# Designing an antibody Fv against a mannose-family PTS IIA protein

How does an antibody hold a surface that mixes greasy helical side chains with charged loops? It has to cover the hydrocarbon without burying polar groups that lack a partner. That is the problem posed by the IIA component of a mannose/fructose/sorbose-family PTS system from Helcococcus kunzii, of which this sequence may be one domain.

Target: MKLVICTHGKSAKELLESAEMIAGKQDNVVSLDFTDGCDLEELKSNLKKEILGDNNSVIVMVDLKGGTPFNLAFPFVIEKENCQMITGVNVAMLIEFFLSRTSIESIDQLVDSVIECGKESIDKISNLNQDKENEIFDDGI

Starting Fv: VH: EVQLQQSGAELVRPGALVKLSCKASGFTLKFFPIHWVKQRPEQGLELIGWIFPLFGKAIYDPKFQDKASITADTSSNTAYLQLSSLTSEDTAVYYCARKLGYALDYWGQGTTLTVSS VL: DIKMTQSPSSMSASLGESVTITCKASRDIDIYLSWYQQKPWKSPKTLIYYASNLYDGVPSRFSGSGSGQDYSLTISSLESDDTATYYCLQLAYQLLTFGSGTKLELK

Folding the sequences together gives this model.
């Protein structure tokens, strides 16, 4: 299973490096940056090459639904058999992908697992929530 | 005071199954990769695999893929190593260790497993 | 699969001498290497991380160096307490790999 990451700015590369601090260095992954002043035809050509030029199943992760990375990748994702795109990429999604892609062979199941992990990784941490979780009052114990 | 407290020594017969424990104190196990390391008598250190309980995923060295099962129970703050189909080659000391950044910064005291007929 | 070639496998040295232990990785591990000391019947202890950074509480006579594929641990002014087996560990990849170990004995 191949991964293509494409984001605004340099965050595709930096998100990959952050995930690799936990999951270790990864093969079969490409980061493509949409930077200010970027040649859009070159970026589109690289996306086409990395998505369509590979016989493996491909997952594409982008930062923003409807952003330039999303719009440039979308036609190639729709054209390719066994390809899916995930929006709103975060570090937890990348870690889940790298830890699971060797044990989950179904692209649908892997994508569902990655999305669920990404959503569950987002949480509010505060002193007020800690007090409620630790209070026996509501539990009656 | 960060500690990893491992279960006591085991003496078992060939073909048996054993489950070793590694209880964390002074930190929340859920948020750290926990590694299991094998050391046979007079031999070096060998990675079995690791688990990151937050992601619920265990990764194994291929040599141990069919031998070991690594799990964690976040409610008891405890990681486990299960070894199956035991042979004399499984006689070793087994360590658990916490990874922080790019080091195994805290190690359990080790559990001695002896497989004897 | 990353192979770590550690040498020598054993060595003897006198008090006050300086010794160097080497590890070579089969691929570039970009300073993601740590060193451990293990005394008989005890669990390993961290000495060095990031190839050259001393772990808290480790004497300054221990030092690490290297980059890419080649790394070394130097112990200067050897003390009797330094009798142990030393291991390198690569942490660059998903599966960690230990060196085979270096048994150090003092005369």
């Amino acid at each position: 299973m191949k991964l293509v990451i494409c984001t605004h700015g340099k965050s595709a590369k930096e998100l990959l490096e952050s995930a690799e601090m936990i999951a270790g260095k990864q093969d079969n992954v490409v980061s493509l940056d949409f930077t200010d002043g970027c040649d859009l035809e070159e970026l589109k050509s690289n996306l086409k090459k990395e998505i369509l030029g590979d016989n493996n199943s491909v997952i594409v992760m982008v930062d923003l639904k409807g952003g330039t990375p999303f719009n440039l990748a979308f036609p190639f994702v729709i054209e390719k058999e066994n390809c899916q795109m995930i929006t709103g990429v975060n570090v937890a999604m990348l870690i889940e992908f790298f830890l699971s892609r060797t044990s989950i062979e179904s692209i649908d199941q892997l994508v569902d697992s990655v999305i669920e992990c990404g959503k569950e990784s987002i949480d509010k941490i505060s002193n007020l929530n800690q007090d409620k979780e630790n209070e026996i009052f509501d539990d009656g114990i | 005071e960060v500690q990893l407290q491992q279960s006591g020594a085991e003496l078992v017969r060939p073909g048996a199954l054993v489950k070793l424990s590694c209880k964390a104190s002074g930190f929340t196990l859920k948020f750290f990769p926990i590694h299991w390391v094998k050391q046979r008598p007079e031999q070096g250190l060998e990675l079995i695999g690791w688990i990151f309980p937050l992601f619920g995923k265990a990764i194994y060295d291929p040599k141990f893929q069919d031998k070991a099962s690594i799990t964690a129970d976040t409610s008891s703050n405890t990681a486990y190593l299960q070894l199956s189909s035991l042979t004399s080659e499984d006689t070793a000391v087994y360590y658990c260790a916490r990874k922080l950044g790019y080091a195994l910064d805290y190690w359990g005291q080790g559990t001695t497993l002896t497989v004897s007929s | 699969d990353i192979k770590m070639t550690q040498s020598p496998s054993s060595m003897s040295a006198s008090l006050g001498e300086s010794v160097t232990i080497t590890c070579k990785a089969s691929r570039d591990i970009d300073i993601y290497l740590s060193w451990y000391q293990q005394k008989p019947w005890k669990s390993p202890k961290t000495l060095i991380y990031y190839a050259s950074n001393l772990y808290d509480g480790v004497p300054s006579r221990f030092s690490g160096s290297g980059s890419g594929q080649d790394y070394s641990l130097t112990i200067s002014s050897l003390e009797s307490d330094d009798t142990a087996t030393y291991y390198c560990l690569q942490l660059a990849y998903q599966l960690l790999t230990f060196g085979s170990g270096t048994k150090l004995e003092l005369k």

All structures and changes in binding here are predicted, and none is measured. Numbering runs sequentially along each chain. Binder residues carry VH or VL, and all others belong to the target. Each design is built on and compared with the baseline, the best design so far.

## The helices and the Lys25 loop

Q: Do VH F31Y, VH K57R and VL Q94P affect how the Fv binds?

A: They seem to: predicted binding improves, and this becomes the baseline. In CDR-H2, VH Lys57 only rests against Leu99. Arginine keeps that contact and adds a salt bridge to Glu96 and hydrogen bonds to Ser100 and Ser113, plausibly because its broad guanidinium group can serve several partners. VL Pro94 lies against Gly24 and Lys25, whereas glutamine meets Ala23. Neither residue at VH 31 makes steady contact at this stage.

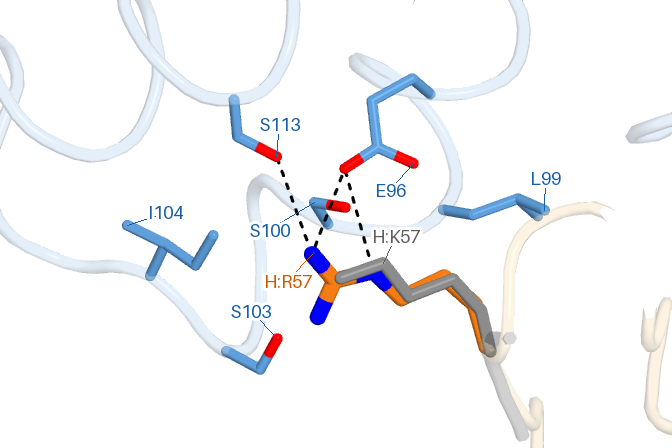
VH K57R near Glu96, Leu99, Ser100 and Ser113, with the old side chain gray, the new one orange and target residues blue. In every panel, a dashed line is a polar contact in that particular model; the text counts only contacts that most of the models share.

Q: Are VH G101V and VL L96A tolerated without loss of affinity?

A: Yes, predicted affinity even improves, and both carry forward. Valine gives CDR-H3 a small hydrophobic branch against Met21 and Ile141, where glycine has no steady contact, while VH Tyr102 leaves Met21. That packing may explain the gain, though VL 96, away from the target in both forms, could contribute indirectly.

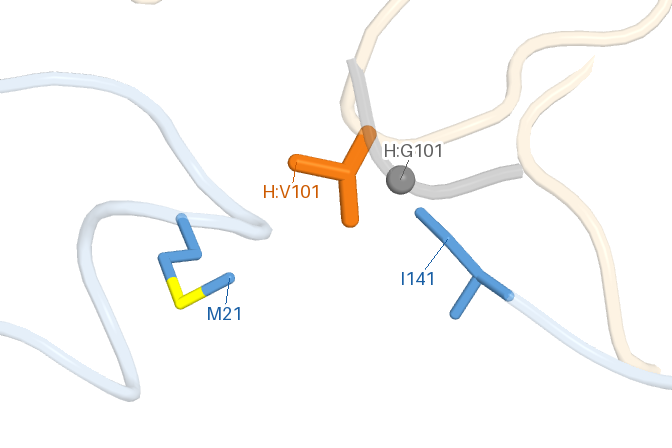
VH G101V with Met21 and Ile141.

Q: Would VH P33E, VH I59Y and VL A92H help or hurt the interaction?

A: Hurt, badly, according to the prediction, and no reliable complex emerges. In the baseline, VH Pro33 touches Ile141, VH Ile59 touches Leu99, and VL Ala92 forms a backbone-to-backbone hydrogen bond with Lys25. Added charge or bulk may disturb these contacts.

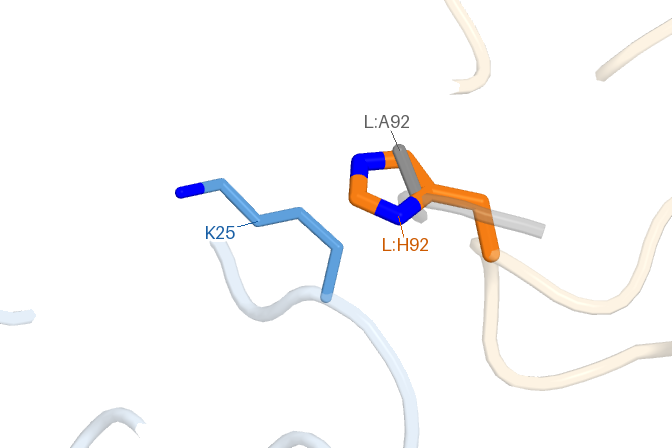
VL A92H beside Lys25.

Q: Do VH Y31F, VH F52Y and VL P94V make the association less stable?

A: Yes, it is predicted to be far less stable, with no trustworthy binding geometry. The baseline sets VH Tyr31 against Phe137, VH Phe52 against Ile22 and Ile141, and VL Pro94 against Gly24 and Lys25. A hydroxyl between two isoleucines could be costly, as could losing proline's rigidity.

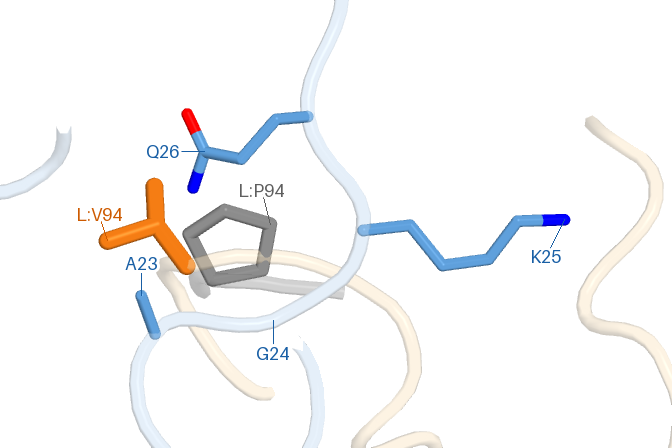
VL P94V beside the loop containing Gly24 and Lys25.

## The VL loops and the C-terminal tail

Q: Do VL I29V, VL Y50K and VL L91V change binding?

A: Apparently so: modelled binding improves, giving a new baseline. None of these positions contacts the target steadily, before or after. Elsewhere, VH Lys30 gains a salt bridge to Glu135 and VH Phe32 reaches Ile141, which VH Val101 releases. The effect looks indirect, and the contacts do not reveal its cause.

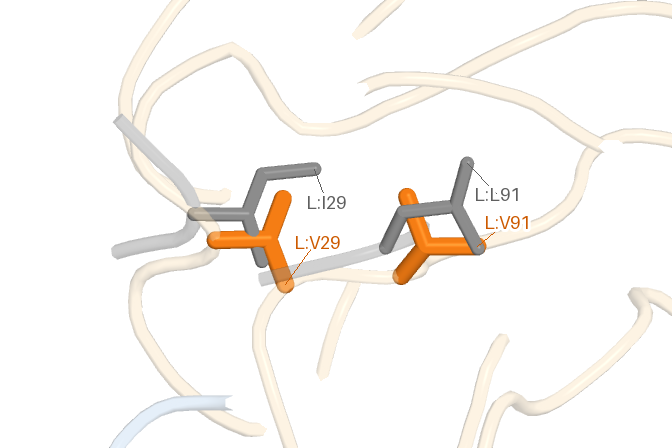
VL I29V and L91V, with no target residue close enough to draw.

Q: Can the Fv take VH F32H, P33W and F52I without losing affinity?

A: No, predicted affinity falls. VH His32 hydrogen-bonds to the Gly140 backbone but lacks phenylalanine's contact with Ile141. VH Trp33 adds packing and a hydrogen bond at Ile22, which VH Ile52 no longer reaches. VH Arg98 gains a salt bridge to Asp139, while VH Val101 loses Met21. The new polar bonds apparently do not repay the disturbed packing.

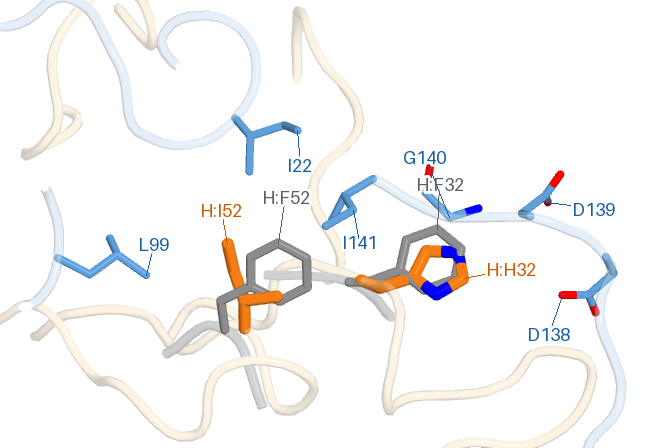
VH F32H and F52I with Ile22, Asp139, Gly140 and Ile141.

Q: Would VH F27N, VL Y93Q and VL P94S help or hurt?

A: They are predicted to hurt greatly, leaving the complex uncertain. VH Phe27 only grazes Asp138, but VL Tyr93 and VL Pro94 cover Lys25 and Gly24. Swapping three rings for polar side chains may remove both packing and loop support.

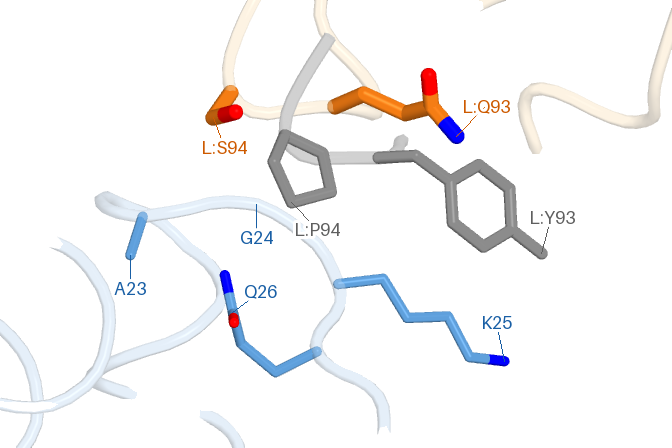
VL P94S and Y93Q near Gly24 and Lys25.

Q: Do VH T28R, F32V and F52I destabilize the association?

A: Yes, sharply, in the model. VH Arg28 lies along Glu135 to Phe137 but loses threonine's hydrogen bond to Asp138. VH Val32 keeps only Gly140, and VH Ile52 hardly reaches Ile22 or Ile141. The VH Lys30 salt bridge goes too, along with the Ile141 contacts of VH Tyr31 and VH Pro33. Branched side chains seem too short to replace these phenyl rings.

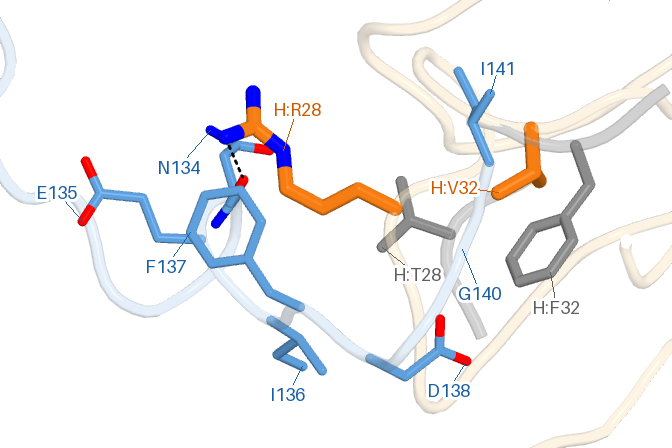
VH T28R and F32V along the tail from Glu135 to Ile141.

## The acidic residues and the Leu99 patch

Q: Do VH K30D, P33W and R57Q have any effect on binding?

A: They seem to: predicted binding weakens greatly. Aspartate cannot pair with Glu135 as VH Lys30 does, and VH Gln57 keeps only Leu99 from arginine's network. VH Trp33 meets Met21 and Ile22 instead of Ile141, which VH Tyr31 and VH Phe32 also release. Removing two positive charges probably suits this acidic surface poorly.

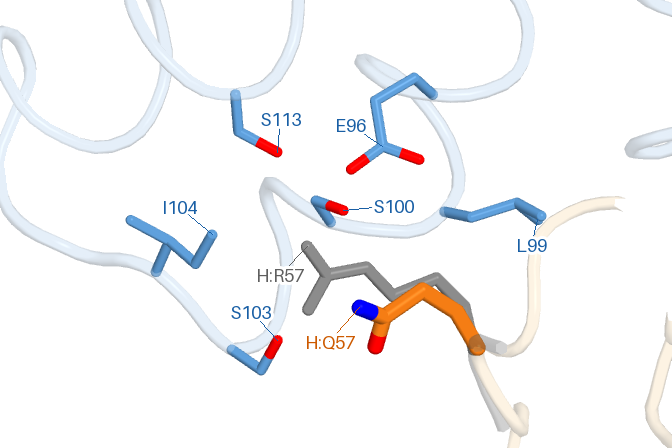
VH R57Q near Glu96, Leu99, Ser100 and Ser113.

Q: Are VH Y31R, VH L100I and VL Y32L tolerated?

A: Yes, with predicted affinity about unchanged, so the baseline stays. VH Arg31 keeps tyrosine's Phe137 packing and backbone bond to Ile141, and trades a hydrogen bond to Glu135 for a salt bridge to Asp138. VH Lys30 loses its bridge and VH Val101 regains Ile141, so gains and losses may cancel. VH 100 and VL 32 make marginal contact at most.

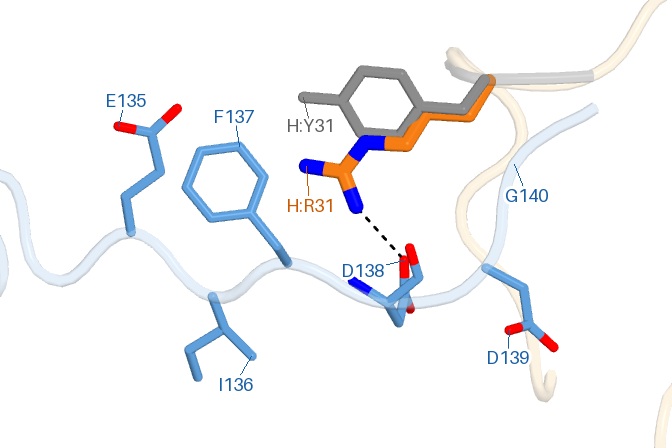
VH Y31R with Glu135, Phe137, Asp138 and Gly140.

Q: Would VH W50F and K99L help or hurt the interaction?

A: Hurt: the prediction is far worse and yields no dependable arrangement. VH Trp50 sits against Leu99, and a smaller ring might leave a gap. VH Lys99 only brushes Met21, Ile22 and Ile141, but its charge could matter near the acidic tail.

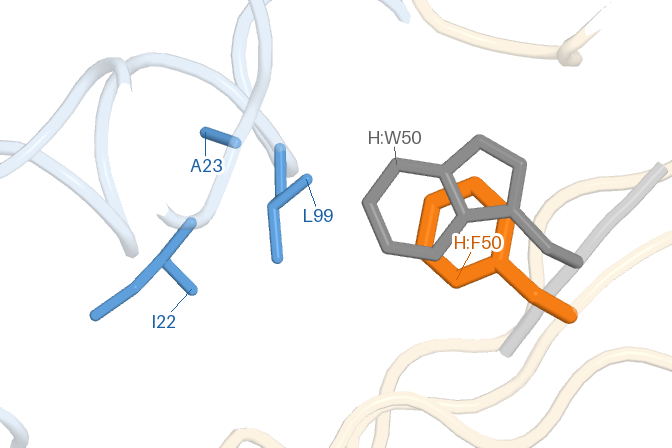
VH W50F with Ile22, Ala23 and Leu99.

Q: Do VH F32R, VL Y93V and VL P94Q make the association less stable?

A: Yes, much less, as computed. VH Arg32 keeps Ile141, and both it and VH Arg98 form salt bridges to Asp138. However, VL Val93 scarcely meets Lys25, and VL Gln94 leaves Gly24 to bond with the Phe98 backbone. VH Lys30 loses Glu135, and VH Tyr31 and VH Phe52 lose their holds on Ile141. Extra salt bridges do not appear to offset such losses.

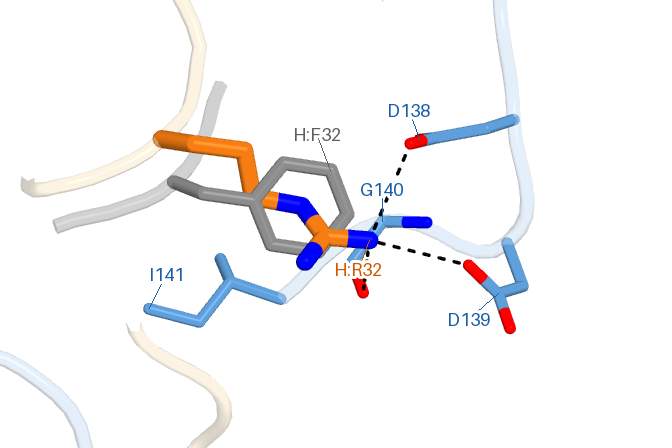
VH F32R beside Asp138, Gly140 and Ile141.

## CDR-H1 and the surrounding loops

Q: Is binding affected by VH K30Y, VH V101S and VL Y93W?

A: It seems so: it is predicted to be much weaker. VL Trp93 still covers Lys25, but VH Tyr30 gives up the Glu135 salt bridge and VH Ser101 gives up Met21. VH Tyr31 and VH Phe32 also part from Ile141. The VH substitutions are the likelier cause, since they remove a charge pair and a hydrophobic contact.

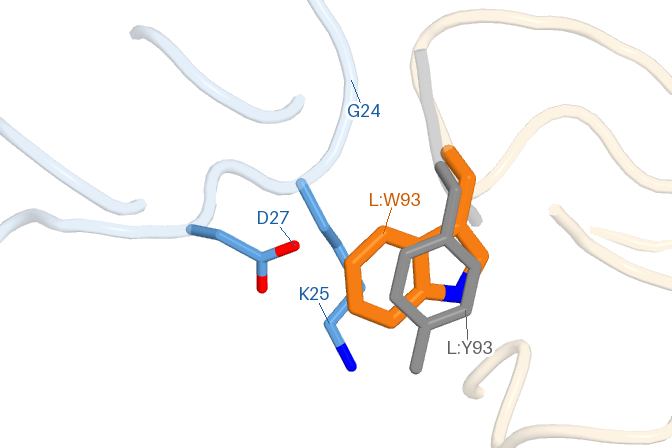
VL Y93W near Gly24, Lys25 and Asp27.

Q: Is affinity preserved with VH Y31N and R57K?

A: No, predicted affinity drops. VH Lys57 here keeps Glu96, Leu99 and Ser100, missing only Ser113. VH Asn31 loses tyrosine's contacts with Glu135, Phe137 and Ile141, and the VH Lys30 bridge disappears. The loss therefore probably lies mostly at the tail, which asparagine may be too short to hold.

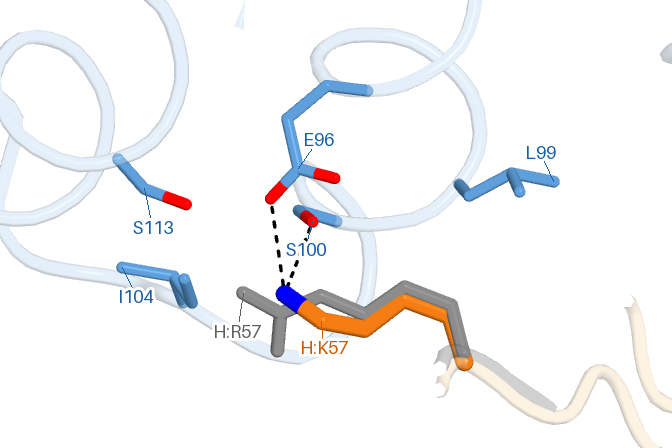
VH R57K with Glu96, Leu99, Ser100 and Ser113.

Q: Would VH K30H and P33F help or hurt?

A: They are expected to hurt severely, and the model cannot place the Fv reliably. Histidine is shorter than lysine and mostly neutral, a poorer partner for Glu135. Phenylalanine may crowd the spot where proline meets Ile141.

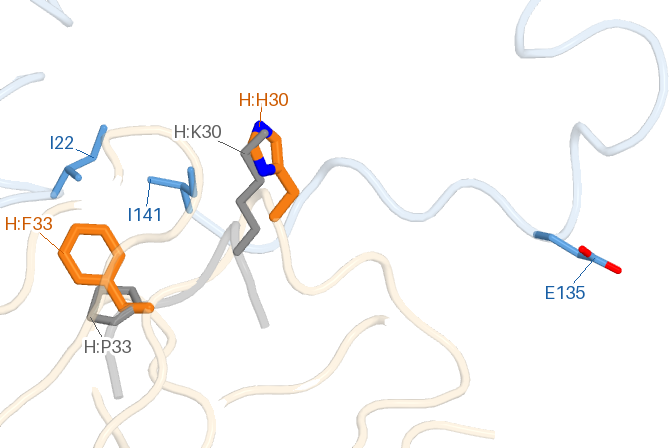
VH P33F and K30H with Ile22, Glu135 and Ile141.

Q: Do VH F32V, VH P33W and VL Y32L leave the complex less stable?

A: Yes, predicted stability falls steeply. VH Val32 only skims Asp139 to Ile141, which phenylalanine covers. VH Trp33 again bonds to the Ile22 backbone and VH Arg98 pairs with Asp139, but VH Val101 loses Met21. VL Leu32 gives up only a faint Met21 contact and appears earlier in a tolerated design, so suspicion falls on the VH pair.

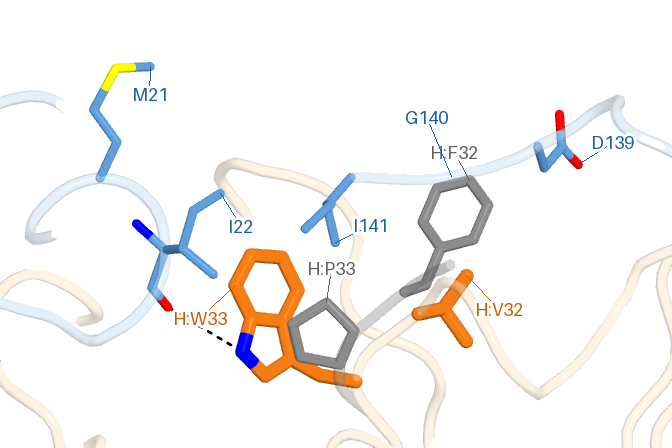
VH F32V and P33W with Met21, Ile22 and Asp139 to Ile141.

Q: Do VH Y31A and VL Y93Q affect how the Fv binds?

A: They seem to: predicted binding is far weaker, with no convincing complex. The tyrosines lie against Phe137 and Lys25 respectively, so the pair probably strips packing from two separate parts of the site.

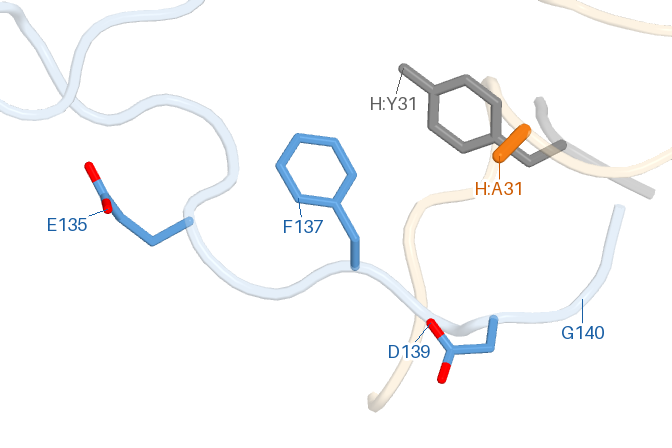
VH Y31A near Glu135, Phe137, Asp139 and Gly140.

## What this target wants

The best design carries VH F31Y, K57R and G101V with VL I29V, Y50K, L91V, Q94P and L96A. It is predicted to bind far better than the start, through a confidently modelled interface.

Best Fv: VH: EVQLQQSGAELVRPGALVKLSCKASGFTLKYFPIHWVKQRPEQGLELIGWIFPLFGRAIYDPKFQDKASITADTSSNTAYLQLSSLTSEDTAVYYCARKLVYALDYWGQGTTLTVSS VL: DIKMTQSPSSMSASLGESVTITCKASRDVDIYLSWYQQKPWKSPKTLIYKASNLYDGVPSRFSGSGSGQDYSLTISSLESDDTATYYCLQVAYPLATFGSGTKLELK

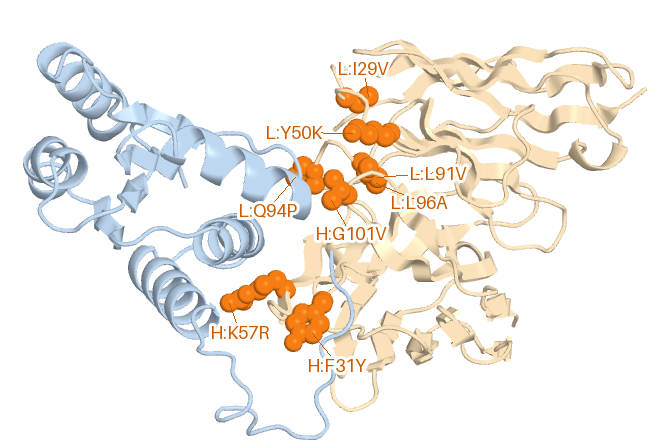
The final complex, with the target pale blue, the binder pale orange and side chains that differ from the start as orange spheres.

Every design changes several residues, so preferences at single positions are inferences. On the helices, the predictions favor hydrophobic cover: VH Trp50, Phe55 and Ile59 around Leu99, VH Phe52 between Ile22 and Ile141, and VH Val101 on Met21. They also favor a long cation at VH 57, with arginine reaching Glu96 and both serines.

Along the tail, they favor a hydrogen-bonding threonine at VH 28, lysine at VH 30, tyrosine or possibly arginine at VH 31, phenylalanine at VH 32 and compact proline at VH 33. At the Lys25 loop, they favor the backbone bond from VL Ala92, an aromatic ring at VL 93 and proline at VL 94, with VL Arg27 pairing with Asp27 nearby.

The predictions argue against bulk or negative charge at VH 33, removing the cations at VH 30 and 57, shrinking the contacting rings, and buying new polar bonds at the cost of established packing.